# Engineering a nanobody against a carboxymuconolactone decarboxylase family protein

The target is a bacterial carboxymuconolactone decarboxylase family protein.

Target sequence: MIPKRYQQMHQQHPELMQAYEAFGKAAKEAGPLSPREVALVKLAISLGSGLEGAAHSHCRKALEAGCTPDDLRHVALVSAPTIGFPTMMRARSWVEDVIAKASPADPA

Starting nanobody, numbered sequentially along the chain: QVQLVESGGGLVQAGGSLRLACIASGRELENYFMAWFRQAPGKEREFVAAIGSEIKITYYGESVKGRFTISRDNAKNTVYLQMNRLKPEDTAVYFCAAIWLGAADRGSPSAVNFWGQGTQVTVSS

Predicted structure:
């Protein structure tokens, strides 16, 4: 539930959080990468940084930006030569946490 | 297990405004777009608007773009549809919907995972 702590920061420090979000927007708009490409880059950084909650959040952001589940899986796989196979398997598990739990069939 | 409950519908004169709300319960919807569809009598359900969970990216149907605004409050598990400059052709039952963020055909009724019961909006001339 990382978004709850983020919402608390907005309540307690609104000016700081407005500036933080403006910084993120400016970085996203500073060059030619598409929203999809930006989302994949940010996911890759979070997977390599080893923060599970951030990785989950960036998976959701990437899906919102139009990335597919296969895009997310590929980001994890392509990381293996760079971060090592065991570390990639951990990163892959975080991607699958979001994709598998959110699969479209919830037959109620 | 997910329940979506709409409110705010009613009768309004052309040119007027209404604000719909949809409260979600039963599970976390962080992995879903929240959306509004509408269905006029004798017609198929039509996409109106959608909003994501994290970035809150928005999408609008062409017939409502510029007049309707969707917003989302994750703390309250609520999505809103502000409808301005209403026209008689906006008369319909409005349905709240949840659509998985990874769905391929996100503007189609067939992509919807959970539907609300609907709320009637009637715009008189």
């Amino acid at each position: 539930m990382i978004p709850k702590r983020y919402q608390q920061m907005h309540q307690q420090h609104p000016e700081l959080m407005q500036a933080y979000e403006a910084f993120g927007k400016a970085a996203k708009e500073a060059g030619p990468l598409s929203p999809r490409e930006v989302a994949l880059v940010k996911l890759a950084i979070s997977l390599g940084s080893g923060l599970e909650g951030a990785a989950h959040s960036h998976c959701r952001k990437a899906l919102e930006a139009g990335c597919t589940p296969d895009d997310l899986r590929h980001v994890a796989l392509v990381s293996a030569p760079t971060i090592g196979f065991p570390t990639m398997m951990r990163a892959r598990s975080w991607v699958e946490d979001v994709i598998a739990k959110a699969s479209p069939a919830d037959p109620a | 297990q997910v329940q979506l409950v709409e409110s705010g519908g009613g009768l309004v004169q052309a040119g007027g405004s209404l604000r719909l709300a949809c409260i979600a319960s039963g599970r976390e919807l962080e992995n879903y777009f929240m959306a509004w569809f509408r269905q006029a009598p004798g017609k198929e359900r039509e996409f109106v608007a959608a909003i994501g969970s994290e970035i809150k990216i928005t999408y609008y149907g062409e017939s409502v773009k510029g007049r309707f605004t969707i917003s989302r409050d994750n703390a309250k598990n609520t999505v809103y549809l502000q409808m301005n400059r209403l026209k008689p052709e906006d008369t319909a039952v409005y349905f709240c919907a949840a659509i998985w963020l990874g769905a391929a055909d996100r503007g189609s009724p067939s992509a919807v995972n959970f539907w609300g019961q609907g709320t009637q909006v009637t715009v008189s001339s």

All structures and changes in binding described here are computed, not measured.

## CDR1 and CDR2 beside target Arg60 and Glu64

The first mutant is E30Y + N31Y, in the binder's CDR1, where Glu30 rests against target Arg60 and Asn31 against target Ala102. Carrying both replacements, the binder is predicted to attach more firmly. Tyr30 keeps the Arg60 contact and adds target Pro3, while Tyr31 spreads across target Arg60, Val98, Lys101 and Ala102. The rings probably cover more nonpolar surface, including the hydrocarbon stems of arginine and lysine, although neither can be credited separately. This mutant becomes the template, the design on which further replacements are made.

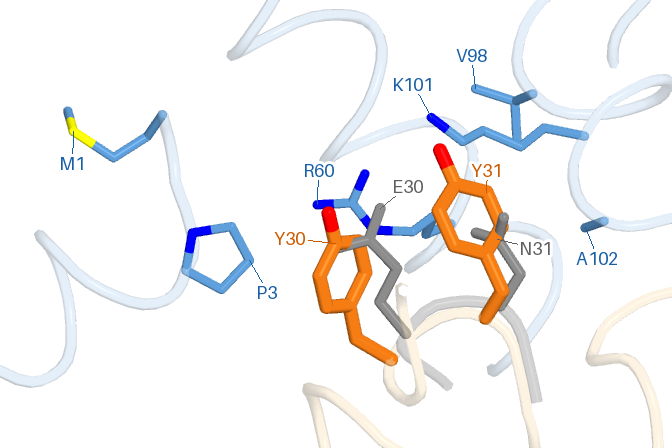
E30Y + N31Y beside target Met1, Pro3, Arg60, Val98, Lys101 and Ala102, with old side chains gray, new ones orange and target residues blue. Only one of the repeated predictions is pictured each time, with dashes for its possible hydrogen bonds; the text follows the consensus of the predictions, so the two can differ.

S53H alters a CDR2 serine whose backbone hydrogen-bonds to target Glu64. Predicted binding is on par with the template. His53 makes the same bond, which may explain the tolerance, since a main-chain bond can survive a change of side chain. The template keeps Ser53.

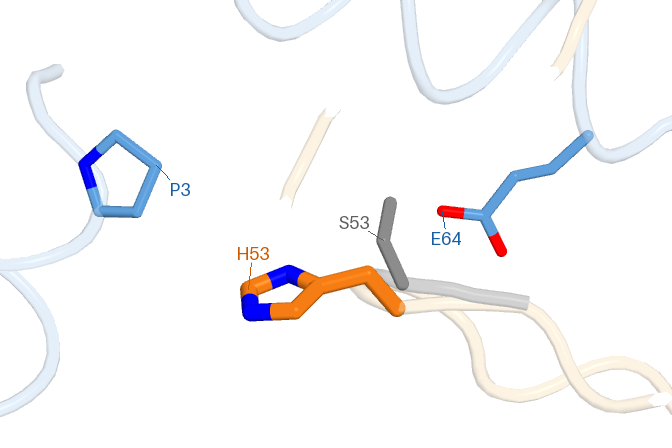
S53H beside target Pro3 and Glu64.

I55K replaces an isoleucine that lies against target Lys61 and Glu64 and bonds to Glu64 through its backbone. If this replacement is made, binding is expected to be poorer. Lys55 retains the backbone bond and the Lys61 contact, but no longer nestles against Glu64, and its charge lands near target Lys28. Repulsion between the lysines is a likely cause, perhaps compounded by the lost packing. Ile55 stays.

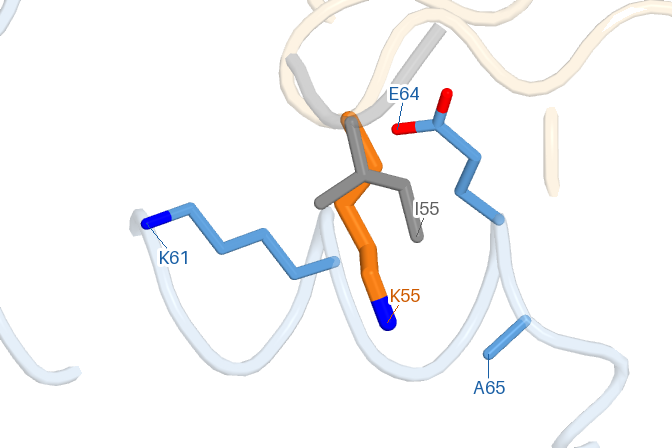
I55K beside target Lys61, Glu64 and Ala65.

## The outer stretch of CDR3 and the loops around target Leu63 and Glu64

S110T adds a methyl group to a CDR3 residue that has no lasting contact with the target. Placed in the template, it leaves predicted binding where it was. Thr110 also stays clear of the target, so this conservative change probably has little to act on. It is not carried forward.

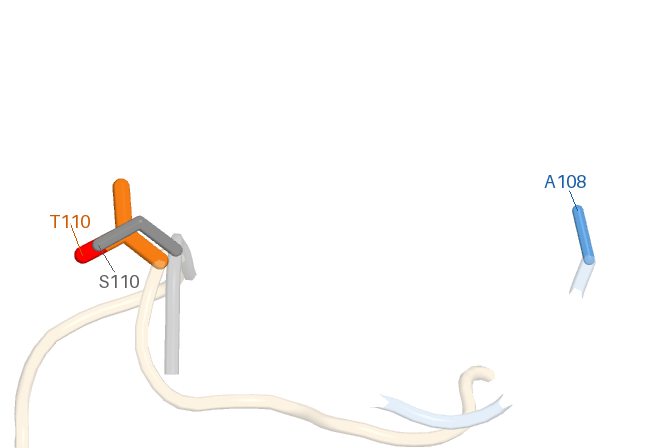
S110T with target Ala108.

In F33L + S53D + G102E + V112P, the original Phe33 leans on target Glu64 and the Ser53 backbone bonds to the same residue. Binder Gly102 grazes target Leu63 and Pro69, and Val112 has no regular partner on the target. The prediction is a large regression from the template. The mutant cannot be placed reliably on the target, so its contacts are unknown. An aspartate near Glu64 might be repelled, and a glutamate might not fit where glycine sat, but the effects cannot be separated. None of these replacements is kept.

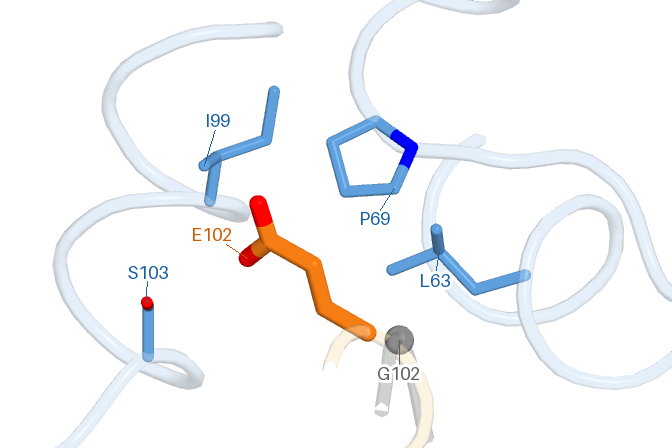
G102E, laid onto the template's pose, with target Leu63, Pro69, Ile99 and Ser103.

S110P returns to the binder serine that lacks a steady partner on the target. With proline there, the binder is expected to attach less firmly. Pro110 makes no lasting contact either, but the whole binder shifts. Its Ser53 gains a hydrogen bond to target Glu64, and its Gly102 a main-chain bond with target Ala102. Meanwhile, binder Trp100 leaves target Pro69, and binder Arg106 loses its bond to target Leu63. Since threonine is tolerated here, proline's constrained backbone probably reshapes the loop, affecting the interface from a distance. Ser110 is retained.

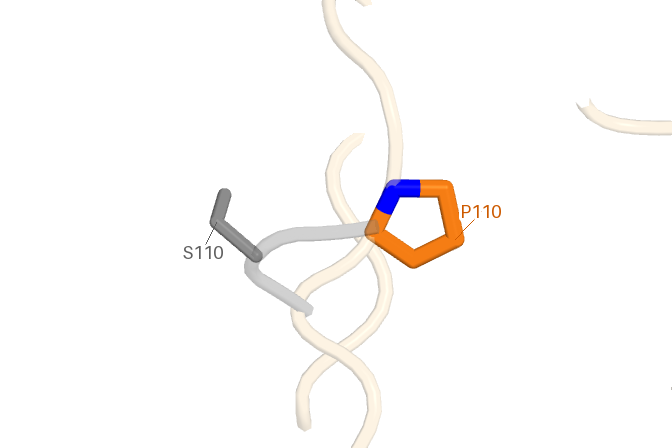
S110P, with the old binder laid onto the new pose and no target residue near enough to draw.

G52Q + R106Q changes a CDR2 glycine that just brushes target Glu64 and the CDR3 arginine that hydrogen-bonds to the backbone of target Leu63. The modelled binder is far looser than the template, and no trustworthy bound arrangement emerges. Glutamine might crowd position 52, or be too short to reproduce the arginine's bond at 106. The template is unchanged.

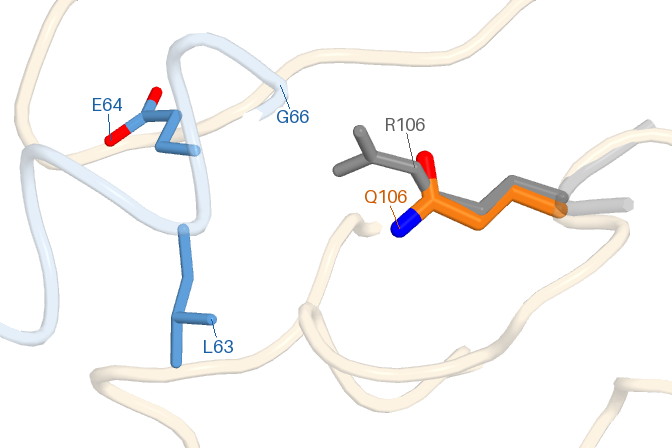
R106Q, laid onto the template's pose, with target Leu63, Glu64 and Gly66.

G52R + I57Q + P109V + N113V involves binder residues with little direct contact. Gly52 skims target Glu64, Ile57 skims target Glu64 and Ala65, and Asn113 just reaches target Pro104 and Pro107; Pro109 has no consistent contact. If these replacements are made, binding is predicted to be much poorer. The complex is too uncertain to inspect, and such light original contacts do not explain so large a loss. Altered loop shape is one possibility. The mutant is set aside.

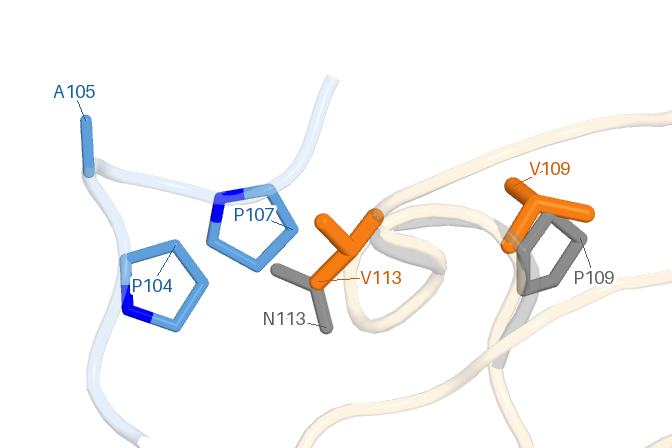
P109V + N113V, laid onto the template's pose, with target Pro104, Ala105 and Pro107.

S53E + Y59W + S110V + A111V changes binder Ser53, with its backbone bond to target Glu64, and Tyr59, which only brushes that glutamate. Binder Ser110 and Ala111 make no sustained contact. Placed in the template, the set shifts predicted binding sharply for the worse, leaving no dependable model of the complex. Histidine is tolerated at 53, so a negative charge near Glu64 is a more plausible suspect there than size, though the other replacements could equally be responsible. None is adopted.

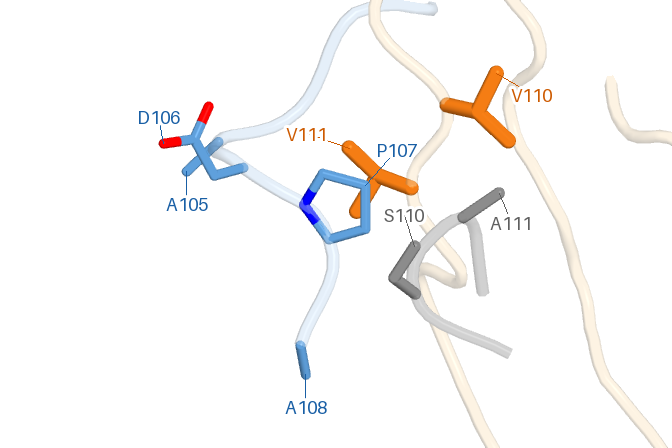
S110V + A111V, laid onto the template's pose, with target Ala105, Asp106, Pro107 and Ala108.

I57N + V112T makes two hydrophobic binder residues more polar: Ile57, lightly touching target Glu64 and Ala65, and Val112, which has no steady contact. The computed result is a large step back from the template, with no convincing placement on the target. The original contacts do not account for this; one or both side chains may help support the binder's own loops. The template stays as it is.

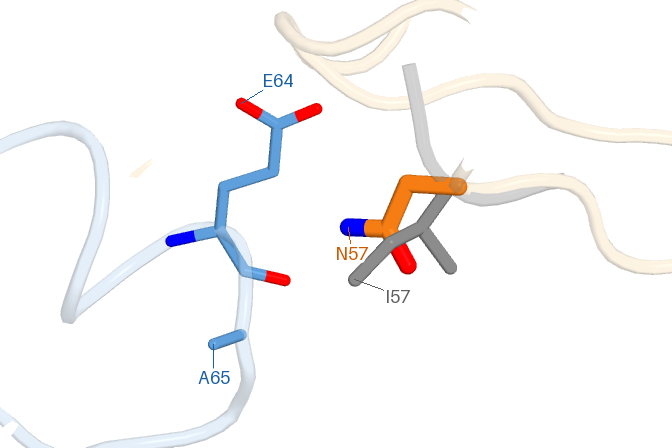
I57N, laid onto the template's pose, with target Glu64 and Ala65.

## The aromatic residues around target Ala102

W100Y replaces a CDR3 tryptophan that lies against target Pro69, Ala102, Ser103 and Pro104 and hydrogen-bonds to the backbone of Ala102. Carrying tyrosine, the binder is predicted to attach far more firmly. Tyr100 contacts target Lys101, Ala102 and Pro104 and lacks the tryptophan's hydrogen bond. New bonds appear elsewhere, however: binder Tyr31 bonds to target Arg60, and the main chain of binder Gly102 pairs with that of target Ala102. The smaller ring may let the neighboring loops settle closer, so a residue's own contacts can be a poor guide to its worth. This mutant becomes the template.

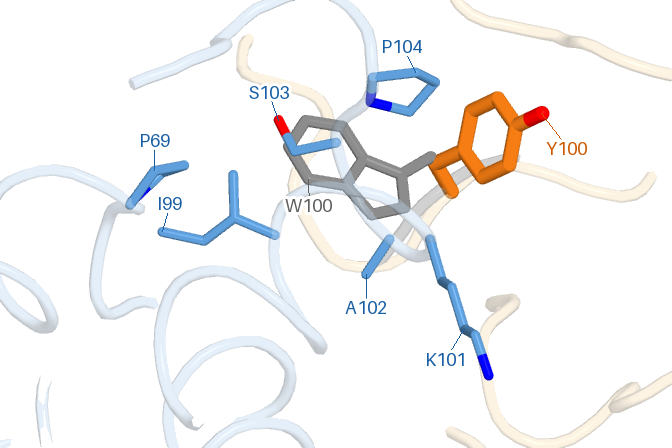
W100Y with target Pro69, Ile99, Lys101, Ala102, Ser103 and Pro104.

Y31F + F33V removes the hydroxyl from binder Tyr31, which bonds to target Arg60 and covers Arg60, Val98, Lys101 and Ala102. It also shrinks binder Phe33, which rests on target Glu64. Binding is computed to be much looser than with the template. Phe31 loses the hydrogen bond and the Val98 contact, and Val33 no longer holds against the target. Binder Glu28 also gives up its packing and salt bridge with target Lys101, and binder Ile57 its packing on target Ala65. The missing hydroxyl probably contributes, but it is not tested alone. Neither replacement is kept.

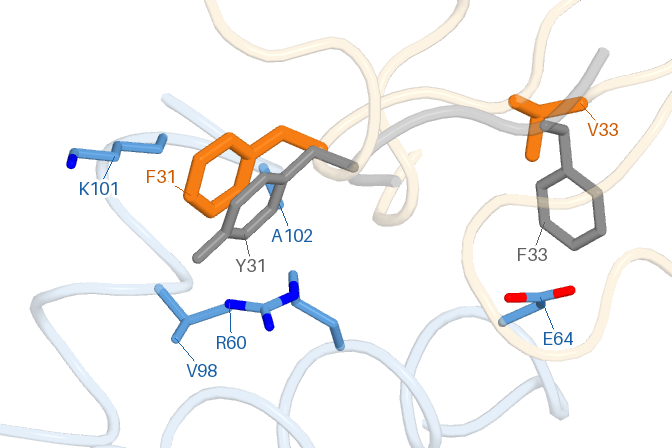
Y31F + F33V with target Arg60, Glu64, Val98, Lys101 and Ala102.

Y30W + Y31E + G52H + G102M spans all three binder loops. Tyr30 sits on target Pro3 and Arg60, and Tyr31 bonds to Arg60 while covering target Val98, Lys101 and Ala102. Gly52 grazes target Glu64, and Gly102 makes the main-chain bond with target Ala102. If this set is introduced, binding is expected to be far poorer. No reliable complex is obtained, so loss of the Tyr31 ring and crowding at the glycine sites remain conjectures. The template is retained.

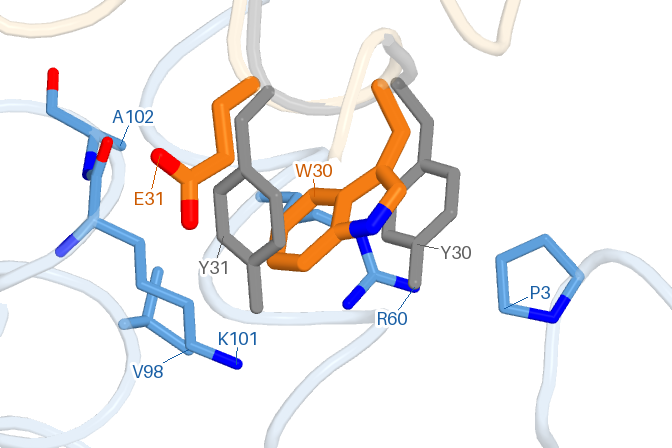
Y30W + Y31E, laid onto the template's pose, with target Pro3, Arg60, Val98, Lys101 and Ala102.

## The CDR2 turn and its neighboring loops

K56G removes the side chain from a binder residue that bonds to target Glu64 through its backbone. Placed in the template, it shifts predicted binding unfavorably. Gly56 keeps the bond, binder Tyr30 gains a contact with target Ile2, and binder Met34 and Asn74 reach target Met1. These contacts do not explain the loss, which might reflect a change in the turn's preferred shape. The template keeps Lys56.

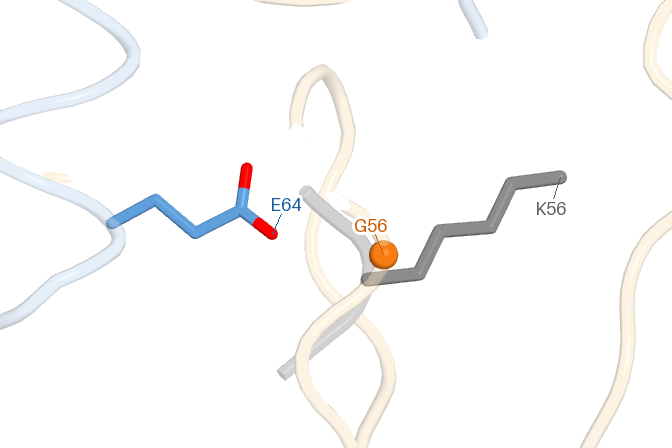
K56G beside target Glu64.

F33L + I55G + K56G + I57T combines that replacement with others around target Glu64. Binder Phe33 rests on this glutamate, and the backbones of Ile55, Lys56 and Ile57 bond to it. Ile55 also lies against target Lys61 and Glu64, and Ile57 against Glu64 and Ala65. The prediction is an improvement on the template.

Gly55 and Gly56 keep their backbone bonds, although the packing at 55 is gone. Thr57 keeps the packing but not the bond, and Leu33 has no lasting target contact. Elsewhere, binder Leu29 gains target Met1, and Tyr30 gains target Met1 and Ile2. A smaller, more pliable turn may let the binder lean toward the target's N-terminus. No single replacement earns the credit, but K56G, unfavorable alone, is evidently acceptable in this company. The whole set enters the template.

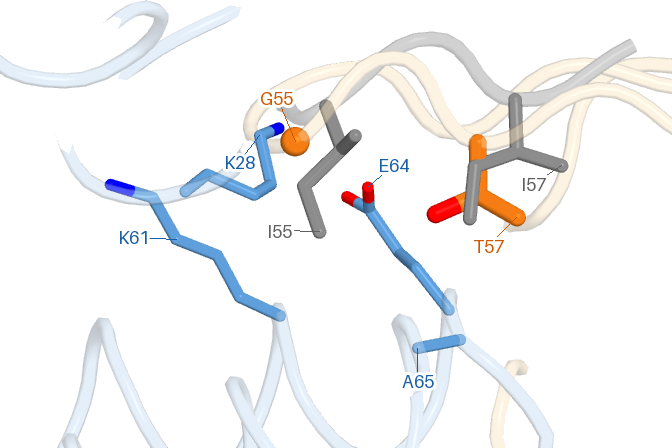
I55G + I57T with target Lys28, Lys61, Glu64 and Ala65.

L29M + Y30H + Y59A + L101F changes binder Leu29, which touches target Met1, and Tyr30, which covers target Met1, Ile2, Pro3 and Arg60. Binder Tyr59 now bonds to the backbone of target Glu64 and Gly66, while Leu101 sits against target Arg60, Leu63 and Glu64. Carrying these replacements, the binder is predicted to attach far less firmly. Its position on the target is uncertain. Alanine cannot supply tyrosine's side-chain bonds, and phenylalanine may be too bulky at 101, but no cause is isolated. The mutant is not adopted.

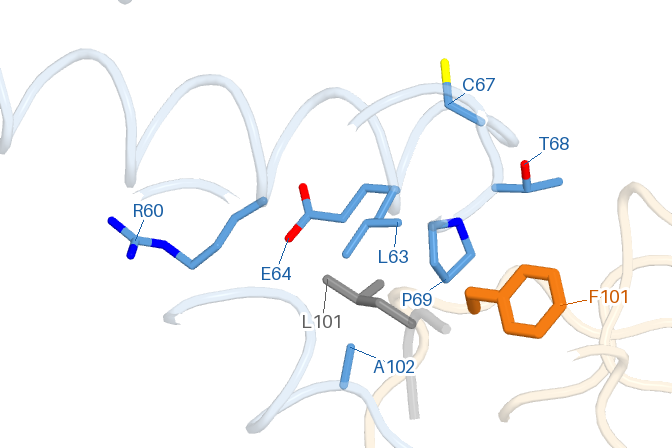
L101F, in close-up with target Arg60, Leu63, Glu64, Cys67, Thr68, Pro69 and Ala102.

## The interface as a whole

The best design carries E30Y + N31Y + F33L + I55G + K56G + I57T + W100Y. It is predicted to bind far better than the starting nanobody, and its interface is modelled with confidence.

Final sequence: QVQLVESGGGLVQAGGSLRLACIASGRELYYYLMAWFRQAPGKEREFVAAIGSEGGTTYYGESVKGRFTISRDNAKNTVYLQMNRLKPEDTAVYFCAAIYLGAADRGSPSAVNFWGQGTQVTVSS

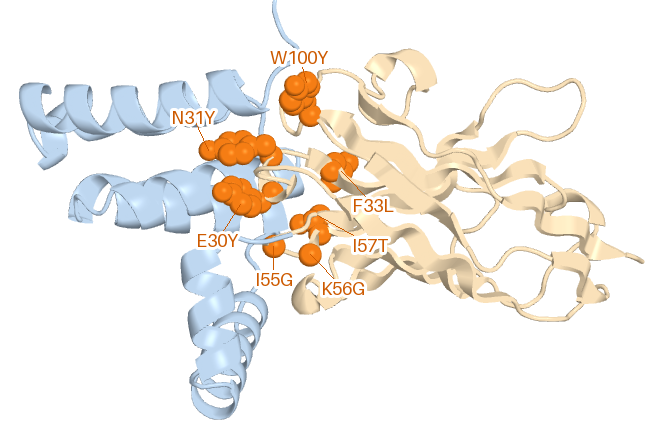
The final complex, with the target pale blue, the binder pale orange and side chains that differ from the start as orange spheres.

The predictions favor tyrosines at binder positions 30 and 31, spread over target Arg60 and the nonpolar surface around it. At 100 they favor tyrosine over tryptophan, the clearest gain from a single replacement. In CDR2 they favor a backbone that hydrogen-bonds to target Glu64 from positions 53 to 56, with Gly55, Gly56, Thr57 and nearby Leu33 supported only as a set.

Unchanged binder residues complete the modelled interface. Acidic Glu28 and Glu54 pair with target Lys101 and Arg60, respectively. Leu101 provides aliphatic packing, and Tyr59, Gly102 and Arg106 bond to the target's backbone. Leu29 and the framework residues Arg72, Asn74, Asn77 and Val79 gather around target Met1.

The predictions disfavor lysine at binder position 55, proline at 110 and glycine at 56 on its own. More tentatively, because the evidence comes from combined replacements, they argue against large side chains at 52 and 102, acidic ones at 53, amides at 57, and loss of the Tyr31 hydroxyl.